What Makes a Better Antibody Against an ACT Domain-Containing Protein?

The target is the ACT domain-containing protein from Aestuariispira, possibly one domain of a longer chain: MACFSVHAKSDPGSLPRVLEPFAKRGLVPAQVHVTRDRDDNGLLQIDLQMADMDLDTATTIGRSLNQIFGIQSVLVSEKVTG

The starting antibody has a heavy chain (HC) and a light chain (LC), each numbered sequentially from its own first residue: VH: QVQLQQSGAELARPGASVKLSCKATGYTFTSYLMQWVKQRPGQGMEWIGAINPGNGVPRYTQKFKGKATLTADKSSSTAFMQLRSLASEDSAVYYCAREDLLDGVDIIDYWGQGTTLTVSS VL: QAVVTQESALTTSPGETVTLTCRSSTGAITRDHNLNWVQEKPDHLFTGLIGGISTRVPGVPARFSGSLIGDKAALTITGAQTEDEAIYFCALEIDLHYVFGGGTKLTVL

Predicted structure:
């Protein structure tokens, strides 16, 4: 399972923009969690989990996410179930 | 060396269907989106849609929903476009083109040679 | 429905700098947009030149560059060569769909 941890500006367009690279590729996240950061009212924490995605694909999408205006950081990781 | 080899010219009657192919060589077929484009003289270029060969999921512009069907065969590294209910306005040159992701940027880099479709009564 | 507009034709000479532009009916083209430049030479020979406004496809000559000028995207050929005579299309990605301009015919005399 590939996991994306995205910090973004608390701008109404940030969540749709983060979802677009997945939609473009016909990918539906298994889970999406969005939390507004209380310690910094200008930030969103967006966590996505993708089933059956290899790490190379996830890294490539992570690079696309980093190009989006308003994205401050993107971490891509693998969660192994077992 | 990346190459997209499209099927040969097609002549069809109105109401028929045709299936065009685009064989990819020189790269990992399932890792890149495949775009499909229509070119008519005097009409310019129209984007039809794209397919992700890795999962087989297509996307279409509204105009081509119901007209075009995009598929991909991983084992032959070939993308296909079927056009149904052919009419004279479907006469065009059809291209496949690869979309690369270079340093986080989506780029249409390599194009097939085009397939000419002629629909005549 | 978005319309992407390009100059219909431009003429230049070998060694000169020429700039082609691409405008969207939906508003300014910005760094957040994915805009591609594609070259068409005779017999339907298409080659990708630039994507993401300014990112050059590997192997494309350095004389080709992409930029933003005001509300438009621009393709600049610095030191045009006779082999640059071609039709140039821009393709703007809007809502995950590509919209092509009408193409600019560049003549190099």
């Amino acid at each position: 399972m590939a996991c994306f941890s995205v910090h973004a500006k608390s701008d109404p367009g940030s969540l749709p923009r983060v979802l677009e690279p997945f939609a473009k590729r016909g990918l539906v996240p298994a889970q999406v969690h969005v939390t507004r950061d209380r310690d910094d009212n200008g930030l969103l924490q967006i966590d996505l989990q993708m089933a059956d995605m290899d790490l190379d694909t996830a890294t490539t999408i992570g690079r696309s996410l980093n190009q989006i205006f308003g994205i401050q950081s993107v971490l891509v990781s693998e969660k192994v179930t077992g | 060396q990346v190459q997209l080899q499209q099927s040969g010219a097609e002549l069809a009657r109105p109401g028929a269907s045709v299936k065009l192919s685009c064989k990819a060589t020189g790269y990992t077929f399932t890792s890149y989106l495949m775009q499909w484009v229509k070119q008519r003289p005097g009409q310019g270029m129209e984007w039809i849609g794209a397919i992700n060969p890795g999962n087989g999921v297509p996307r279409y512009t509204q105009k081509f929903k119901g007209k075009a069907t995009l598929t991909a065969d991983k084992s032959s590294s070939t993308a296909f476009m079927q056009l149904r209910s052919l009419a004279s306005e479907d006469s065009a040159v059809y291209y496949c083109a690869r979309e690369d992701l270079l340093d986080g940027v989506d780029i249409i880099d390599y194009w097939g040679q085009g397939t000419t479709l002629t629909v005549s009564s | 429905q978005a319309v992407v507009t390009q100059e219909s034709a431009l003429t230049t000479s070998p060694g000169e700098t020429v700039t082609l532009t691409c405008r969207s009916s939906t508003g300014a083209i910005t760094r957040d947009h994915n805009l591609n430049w594609v070259q068409e030479k005779p017999d339907h020979l298409f080659t990708g030149l630039i994507g993401g406004i300014s990112t050059r496809v590997p192997g494309v000559p350095a004389r080709f560059s992409g930029s933003l000028i005001g509300d438009k995207a621009a393709l600049t050929i610095t030191g045009a060569q006779t082999e640059d005579e071609a039709i140039y299309f821009c393709a703007l990605e809007i809502d995950l769909h590509y919209v092509f301009g009408g193409g600019t015919k560049l003549t190099v005399l």

Every structure here, and every verdict on binding, is computed rather than measured.

1. The first mutant carries HC isoleucine 107 to alanine. Ile107 lies in CDR-H3 and has no steady contact with the target. Can trimming a residue that touches nothing matter? Prediction: the mutation is helpful, by a plain margin, and this mutant becomes the baseline. Ala107 also touches nothing. Nearby, HC Leu101 moves from target Thr60 to target Arg25, while HC Leu33 and HC Asp106 lose their contacts with Arg25. These changes don't explain the gain.

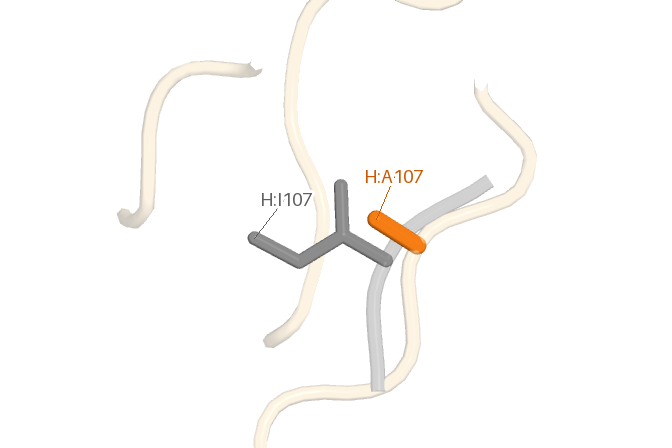
HC isoleucine 107 to alanine, with the old side chain in gray and the new one in orange; no target residue, which would be blue, is close enough to be drawn. Here and below, any dashes link polar atoms that lie close in one sampled model; the description keeps to bonds found in a majority of the models.

2. Next comes HC leucine 33 to aspartate, in CDR-H1. In the baseline, Leu33 rests against target Lys24. What happens when a greasy side chain beside a lysine becomes an acidic one? Prediction: the mutation is very harmful, and the baseline stays. Asp33 makes only slight contact with Lys24, and no salt bridge appears. The likely reason is that the smaller, charged side chain gives up leucine's hydrophobic packing without a new bond to pay for it.

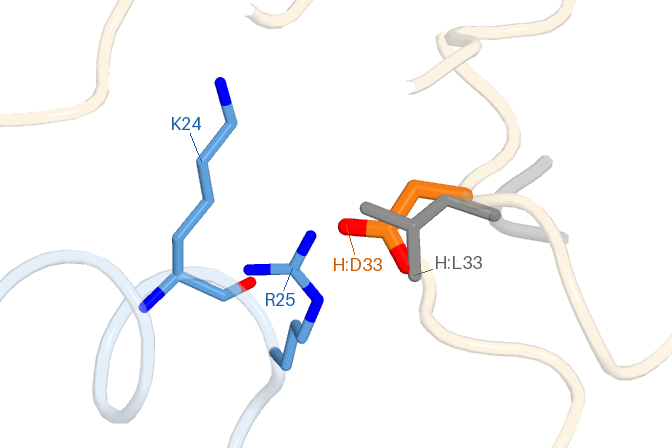
HC leucine 33 to aspartate, with target Lys24 and Arg25.

3. This mutant changes LC arginine 31 to glutamate, in CDR-L1. Arg31 lies against target Phe69. Does reversing its charge matter here? Prediction: the mutation is harmless, with binding about the same, so the baseline is kept. Glu31 has no steady contact with the target. Presumably the packing on Phe69 contributes little to the modelled interface.

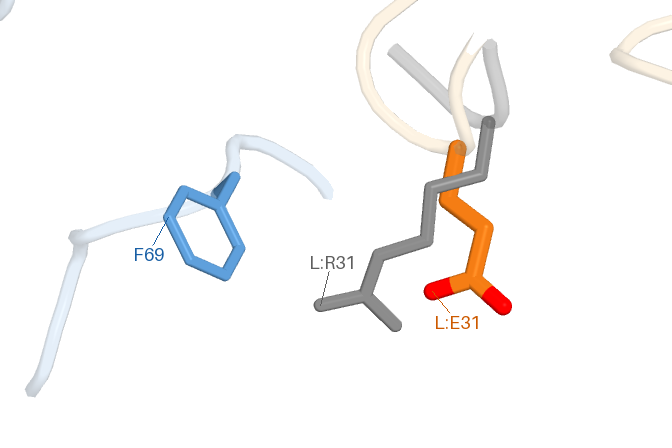
LC arginine 31 to glutamate, with target Phe69.

4. Two mutations arrive together: HC asparagine 55 to tyrosine, in CDR-H2, and HC aspartate 103 to glutamine, in CDR-H3. The side chain of Asn55 hydrogen-bonds to the backbone of target Arg25 and Gly26, while Asp103 only grazes target Thr60 and Arg63. Is a large aromatic ring a fair trade for those hydrogen bonds? Prediction: the modelled interface deteriorates, and the baseline stands. The antibody settles in a different pose, where Tyr55 packs on Gly26 without the hydrogen bonds and Gln103 has no steady contact. Losing those bonds may be the cost, but the two mutations can't be separated.

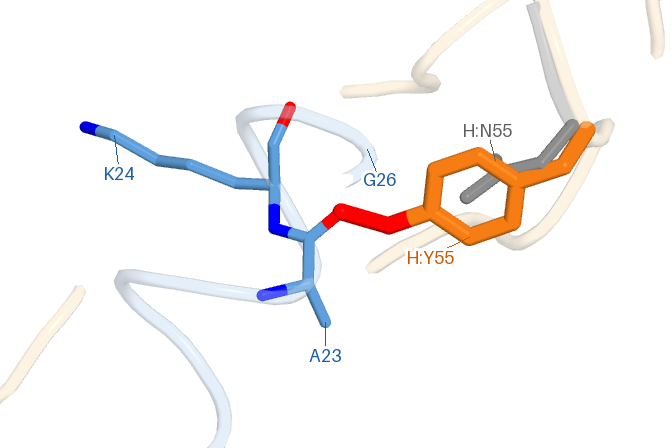
HC asparagine 55 to tyrosine, the old binder laid onto the new pose, with target Ala23, Lys24 and Gly26.

5. Here HC leucine 101 becomes tryptophan, in CDR-H3. Leu101 packs on target Arg25. Would a much larger side chain find more to hold? Prediction: this mutant binds more weakly, and the baseline remains. Trp101 does reach more of the target, packing on Arg25, Thr60 and Ile61. More contact doesn't bring a better interface, perhaps because so bulky a group fits poorly here.

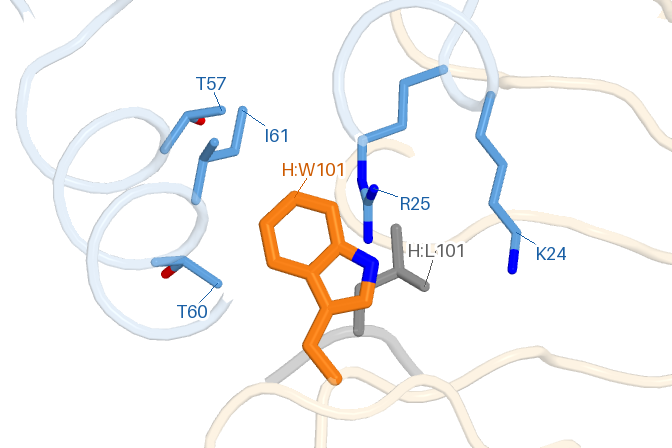
HC leucine 101 to tryptophan, with target Lys24, Arg25, Thr57, Thr60 and Ile61.

6. This mutant pairs HC aspartate 103 to lysine with LC leucine 96 to tyrosine. Asp103 lightly touches target Thr60 and Arg63; Leu96, in CDR-L3, packs on target Glu20, Ala23 and Lys24. Do a new charge and a new ring help? Prediction: the pair weakens binding greatly, and the baseline is unchanged. Yet Lys103 packs on target Gln67, and Tyr96 keeps its packing and adds a hydrogen bond to Glu20. Elsewhere, HC Val57 loses its packing on target Gly26, a possible reason for the drop. Neither mutation can be blamed alone.

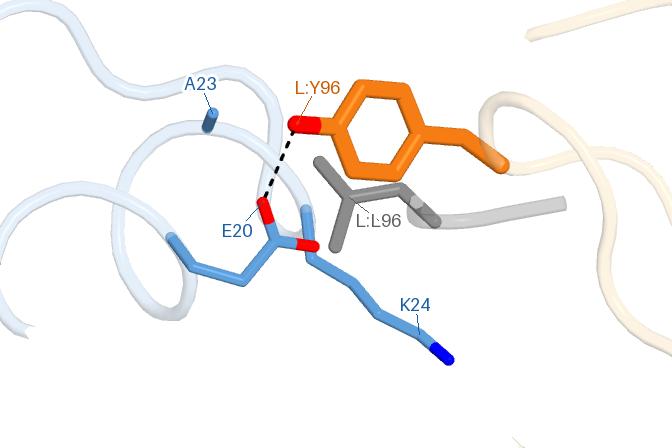
LC leucine 96 to tyrosine, with target Glu20, Ala23 and Lys24.

7. Now HC valine 57 changes to proline, in CDR-H2. Val57 packs on target Gly26. Can another small, nonpolar residue stand in? Prediction: the mutation hurts badly, and the baseline holds. Pro57 has only slight contact with Gly26, and neighboring HC Asn55 loses its hydrogen bonds to the backbone of Arg25 and Gly26. A new salt bridge between LC Asp32 and target Arg17 doesn't make up for this. The lost contacts are the likely cause.

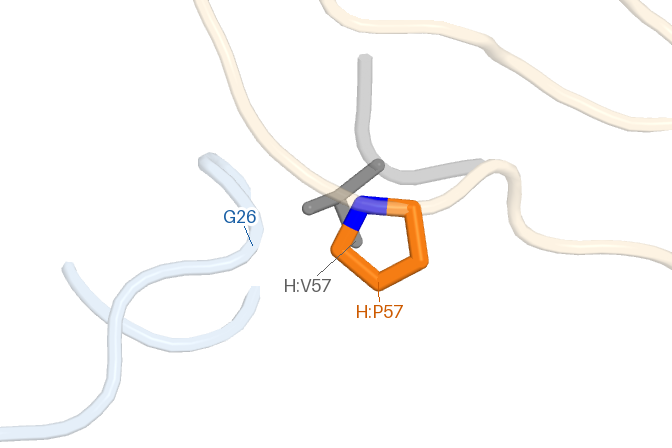
HC valine 57 to proline, with target Gly26.

8. The next mutation is HC arginine 59 to glutamate, also in CDR-H2. Arg59 packs on target Lys24, and its side chain hydrogen-bonds to that residue's backbone. Could an acidic side chain do better beside a lysine? Prediction: the modelled interface deteriorates sharply, and the baseline stays in place. Glu59 has no steady contact with the target, so the hydrogen bond and the packing both vanish, which probably accounts for the loss.

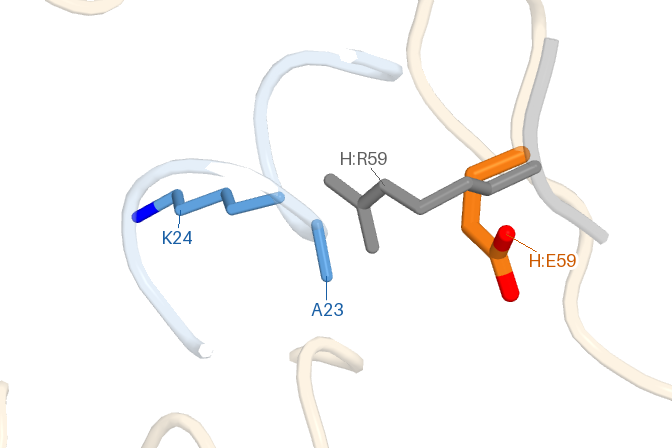
HC arginine 59 to glutamate, with target Ala23 and Lys24.

9. Two mutations again: HC glycine 104 to serine, in CDR-H3, and LC leucine 96 to tyrosine. Gly104 brushes target Thr60, Arg63, Ser64 and Gln67, while Leu96 packs on Glu20, Ala23 and Lys24. How does the tyrosine fare with this partner? Prediction: the mutant binds far more weakly, and the baseline is retained. Ser104 packs on Gln67, and Tyr96 again adds a hydrogen bond to Glu20. But HC Val57 loses Gly26, HC Asn55 loses its bond to the Arg25 backbone, and HC Arg59 no longer packs on Lys24. Those losses in CDR-H2 may outweigh the gains, whichever mutation causes them.

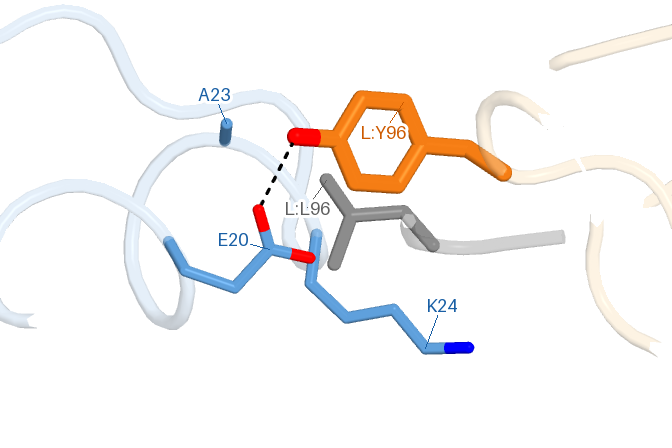
LC leucine 96 to tyrosine, with target Glu20, Ala23 and Lys24.

10. HC valine 57 is changed once more, this time to aspartate. In the baseline it packs on target Gly26. Does a charged side chain suit this spot? Prediction: the mutation is strongly harmful, and the baseline survives. Asp57 still packs on Gly26, and LC Asp32 again gains a salt bridge with target Arg17. Since the local contact persists, the likelier problem is placing a charge where a hydrophobic side chain sat.

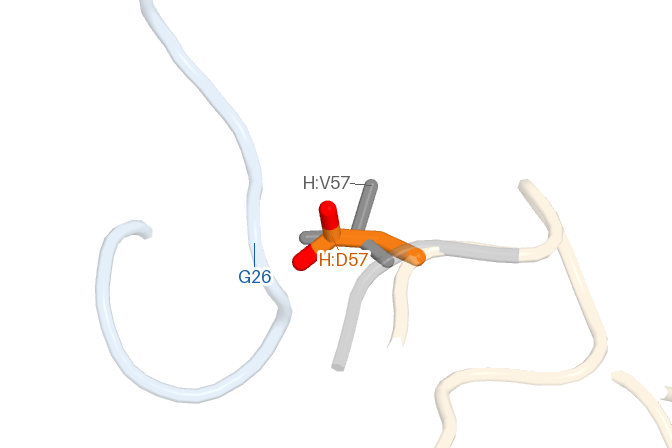
HC valine 57 to aspartate, with target Gly26.

11. LC tyrosine 98 to phenylalanine removes one hydroxyl group in CDR-L3. Tyr98 makes only marginal contact with target Lys24. Is the hydroxyl missed? Prediction: the mutation is expected to hurt, though not drastically, and the baseline carries on. Phe98 has no steady contact with the target. Losing so faint a touch hardly explains the result.

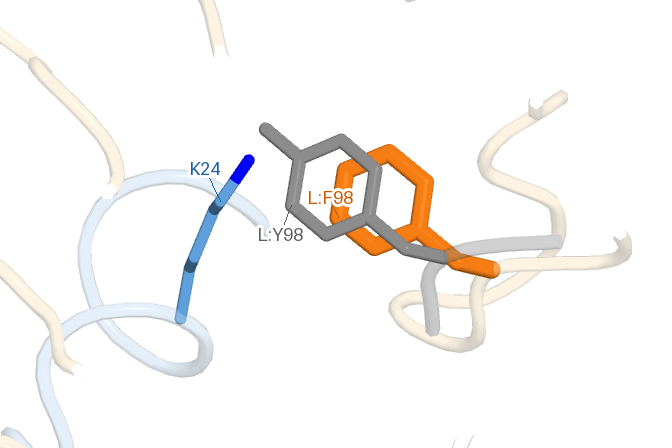
LC tyrosine 98 to phenylalanine, with target Lys24.

12. LC aspartate 32 to glycine strips away a whole side chain in CDR-L1. Asp32 has only a weak contact with target Phe69. Will its absence be felt? Prediction: the change is harmless, with binding essentially level, and the baseline is not replaced. Gly32 touches Phe69 just as faintly, which suggests that the acidic side chain was doing little there.

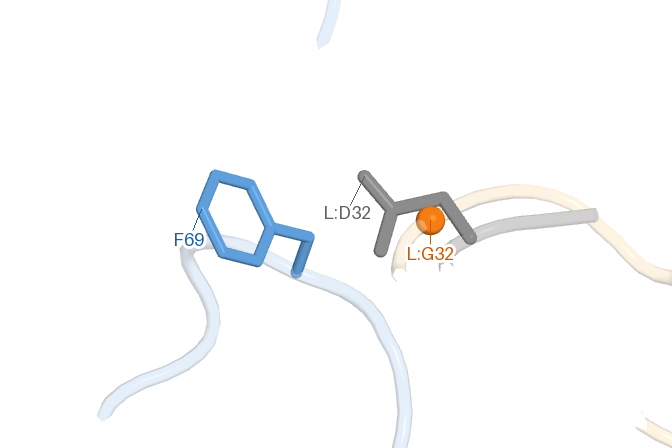
LC aspartate 32 to glycine, with target Phe69.

13. HC aspartate 103 to lysine returns, now alongside LC tyrosine 98 to asparagine. Asp103 grazes Thr60 and Arg63, and Tyr98 grazes Lys24. What does this pairing do? Prediction: binding is about the same, so the baseline stays. Neither Lys103 nor Asn98 has a steady contact, and the antibody adopts a different pose. The contacts don't show why the result holds level.

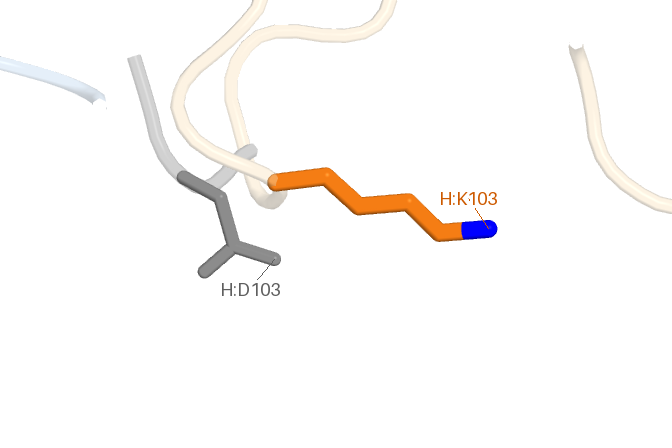
HC aspartate 103 to lysine, the old binder laid onto the new pose; no target residue is close enough to be drawn.

14. This mutant combines HC tyrosine 32 to histidine, in CDR-H1, with HC leucine 101 to asparagine. Tyr32 has no steady contact with the target; Leu101 packs on Arg25. Does a polar side chain suit position 101? Prediction: the modelled interface improves plainly, and this mutant becomes the new baseline. Asn101 packs on Thr60 and hydrogen-bonds to target Ser64. HC Asp103 gains a backbone hydrogen bond to Gln67, HC Val105 packs on Gln67, and HC Asp106 regains its salt bridge with Arg25. His32 still touches nothing. The polar match with Ser64 is a plausible reason, but the pair was not split.

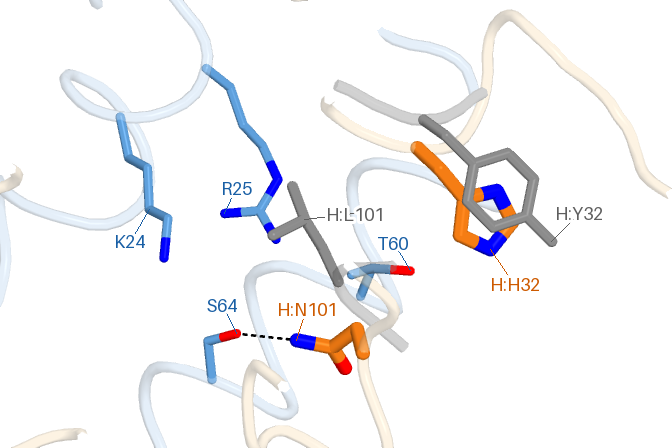
HC leucine 101 to asparagine and HC tyrosine 32 to histidine, with target Lys24, Arg25, Thr60 and Ser64.

15. On this new baseline, LC leucine 96 becomes isoleucine. Leu96 packs on Glu20, Ala23 and Lys24. Does the shape of the aliphatic side chain matter? Prediction: the swap is harmless, leaving binding about the same, and the baseline is kept. Ile96 packs on the same three residues, and HC Leu33 also reaches Arg25. The similar size and greasiness of the two side chains probably explain the tie.

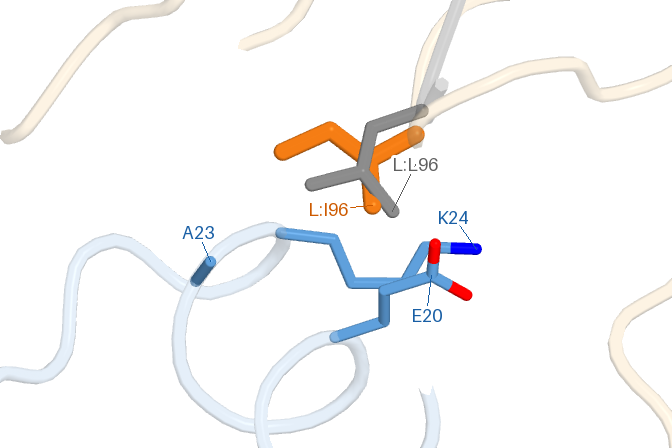
LC leucine 96 to isoleucine, with target Glu20, Ala23 and Lys24.

The best design overall is the fourteenth mutant, with HC alanine 107, histidine 32 and asparagine 101. It is predicted to bind far more tightly than the starting antibody: VH: QVQLQQSGAELARPGASVKLSCKATGYTFTSHLMQWVKQRPGQGMEWIGAINPGNGVPRYTQKFKGKATLTADKSSSTAFMQLRSLASEDSAVYYCAREDNLDGVDAIDYWGQGTTLTVSS VL: QAVVTQESALTTSPGETVTLTCRSSTGAITRDHNLNWVQEKPDHLFTGLIGGISTRVPGVPARFSGSLIGDKAALTITGAQTEDEAIYFCALEIDLHYVFGGGTKLTVL

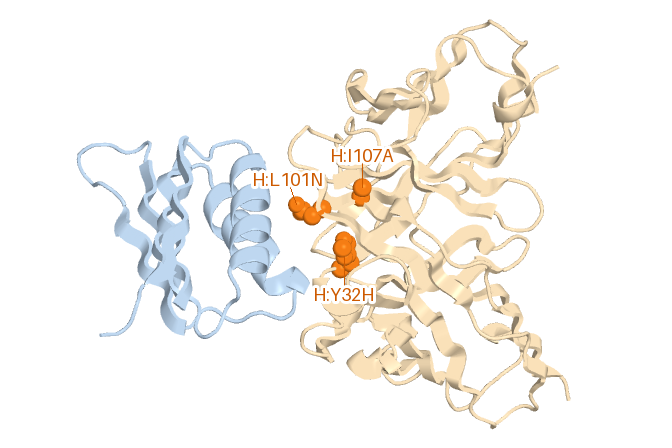
The whole final complex, with the target in pale blue, the binder in pale orange and the side chains that differ from the start as orange spheres.

What does this target want from a binder? The predictions favor a heavy chain that holds the stretch from Lys24 to Gly26. HC 57 should stay valine, since proline and aspartate both hurt badly. HC 59 should stay arginine, which bonds to the Lys24 backbone, and HC 33 should stay hydrophobic rather than acidic. Asparagine at HC 55 looks valuable for its backbone hydrogen bonds, though its only replacement came with a second mutation.

In CDR-H3, position 101 seems to prefer a modest polar side chain that can reach Ser64. Asparagine did well there alongside histidine 32, while bulky tryptophan hurt. Alanine is favored at HC 107, for reasons the contacts don't reveal. Position 103 is unsettled, because lysine appeared in one large loss and one tie, each time with a partner.

On the light chain, position 96 wants an aliphatic side chain, leucine or isoleucine. Tyrosine is best avoided, with some doubt, as both of its large losses included another mutation. Positions 31 and 32 tolerate change. At 98, phenylalanine hurts, while asparagine was tried only in a pair that tied.

Lys24 also draws salt bridges from HC Glu99, HC Asp106 and LC Glu93. None of these was mutated, but acidic side chains make chemical sense there. LC Asp95 sits near Glu20, a like charge, and remains an untested place to look for improvement.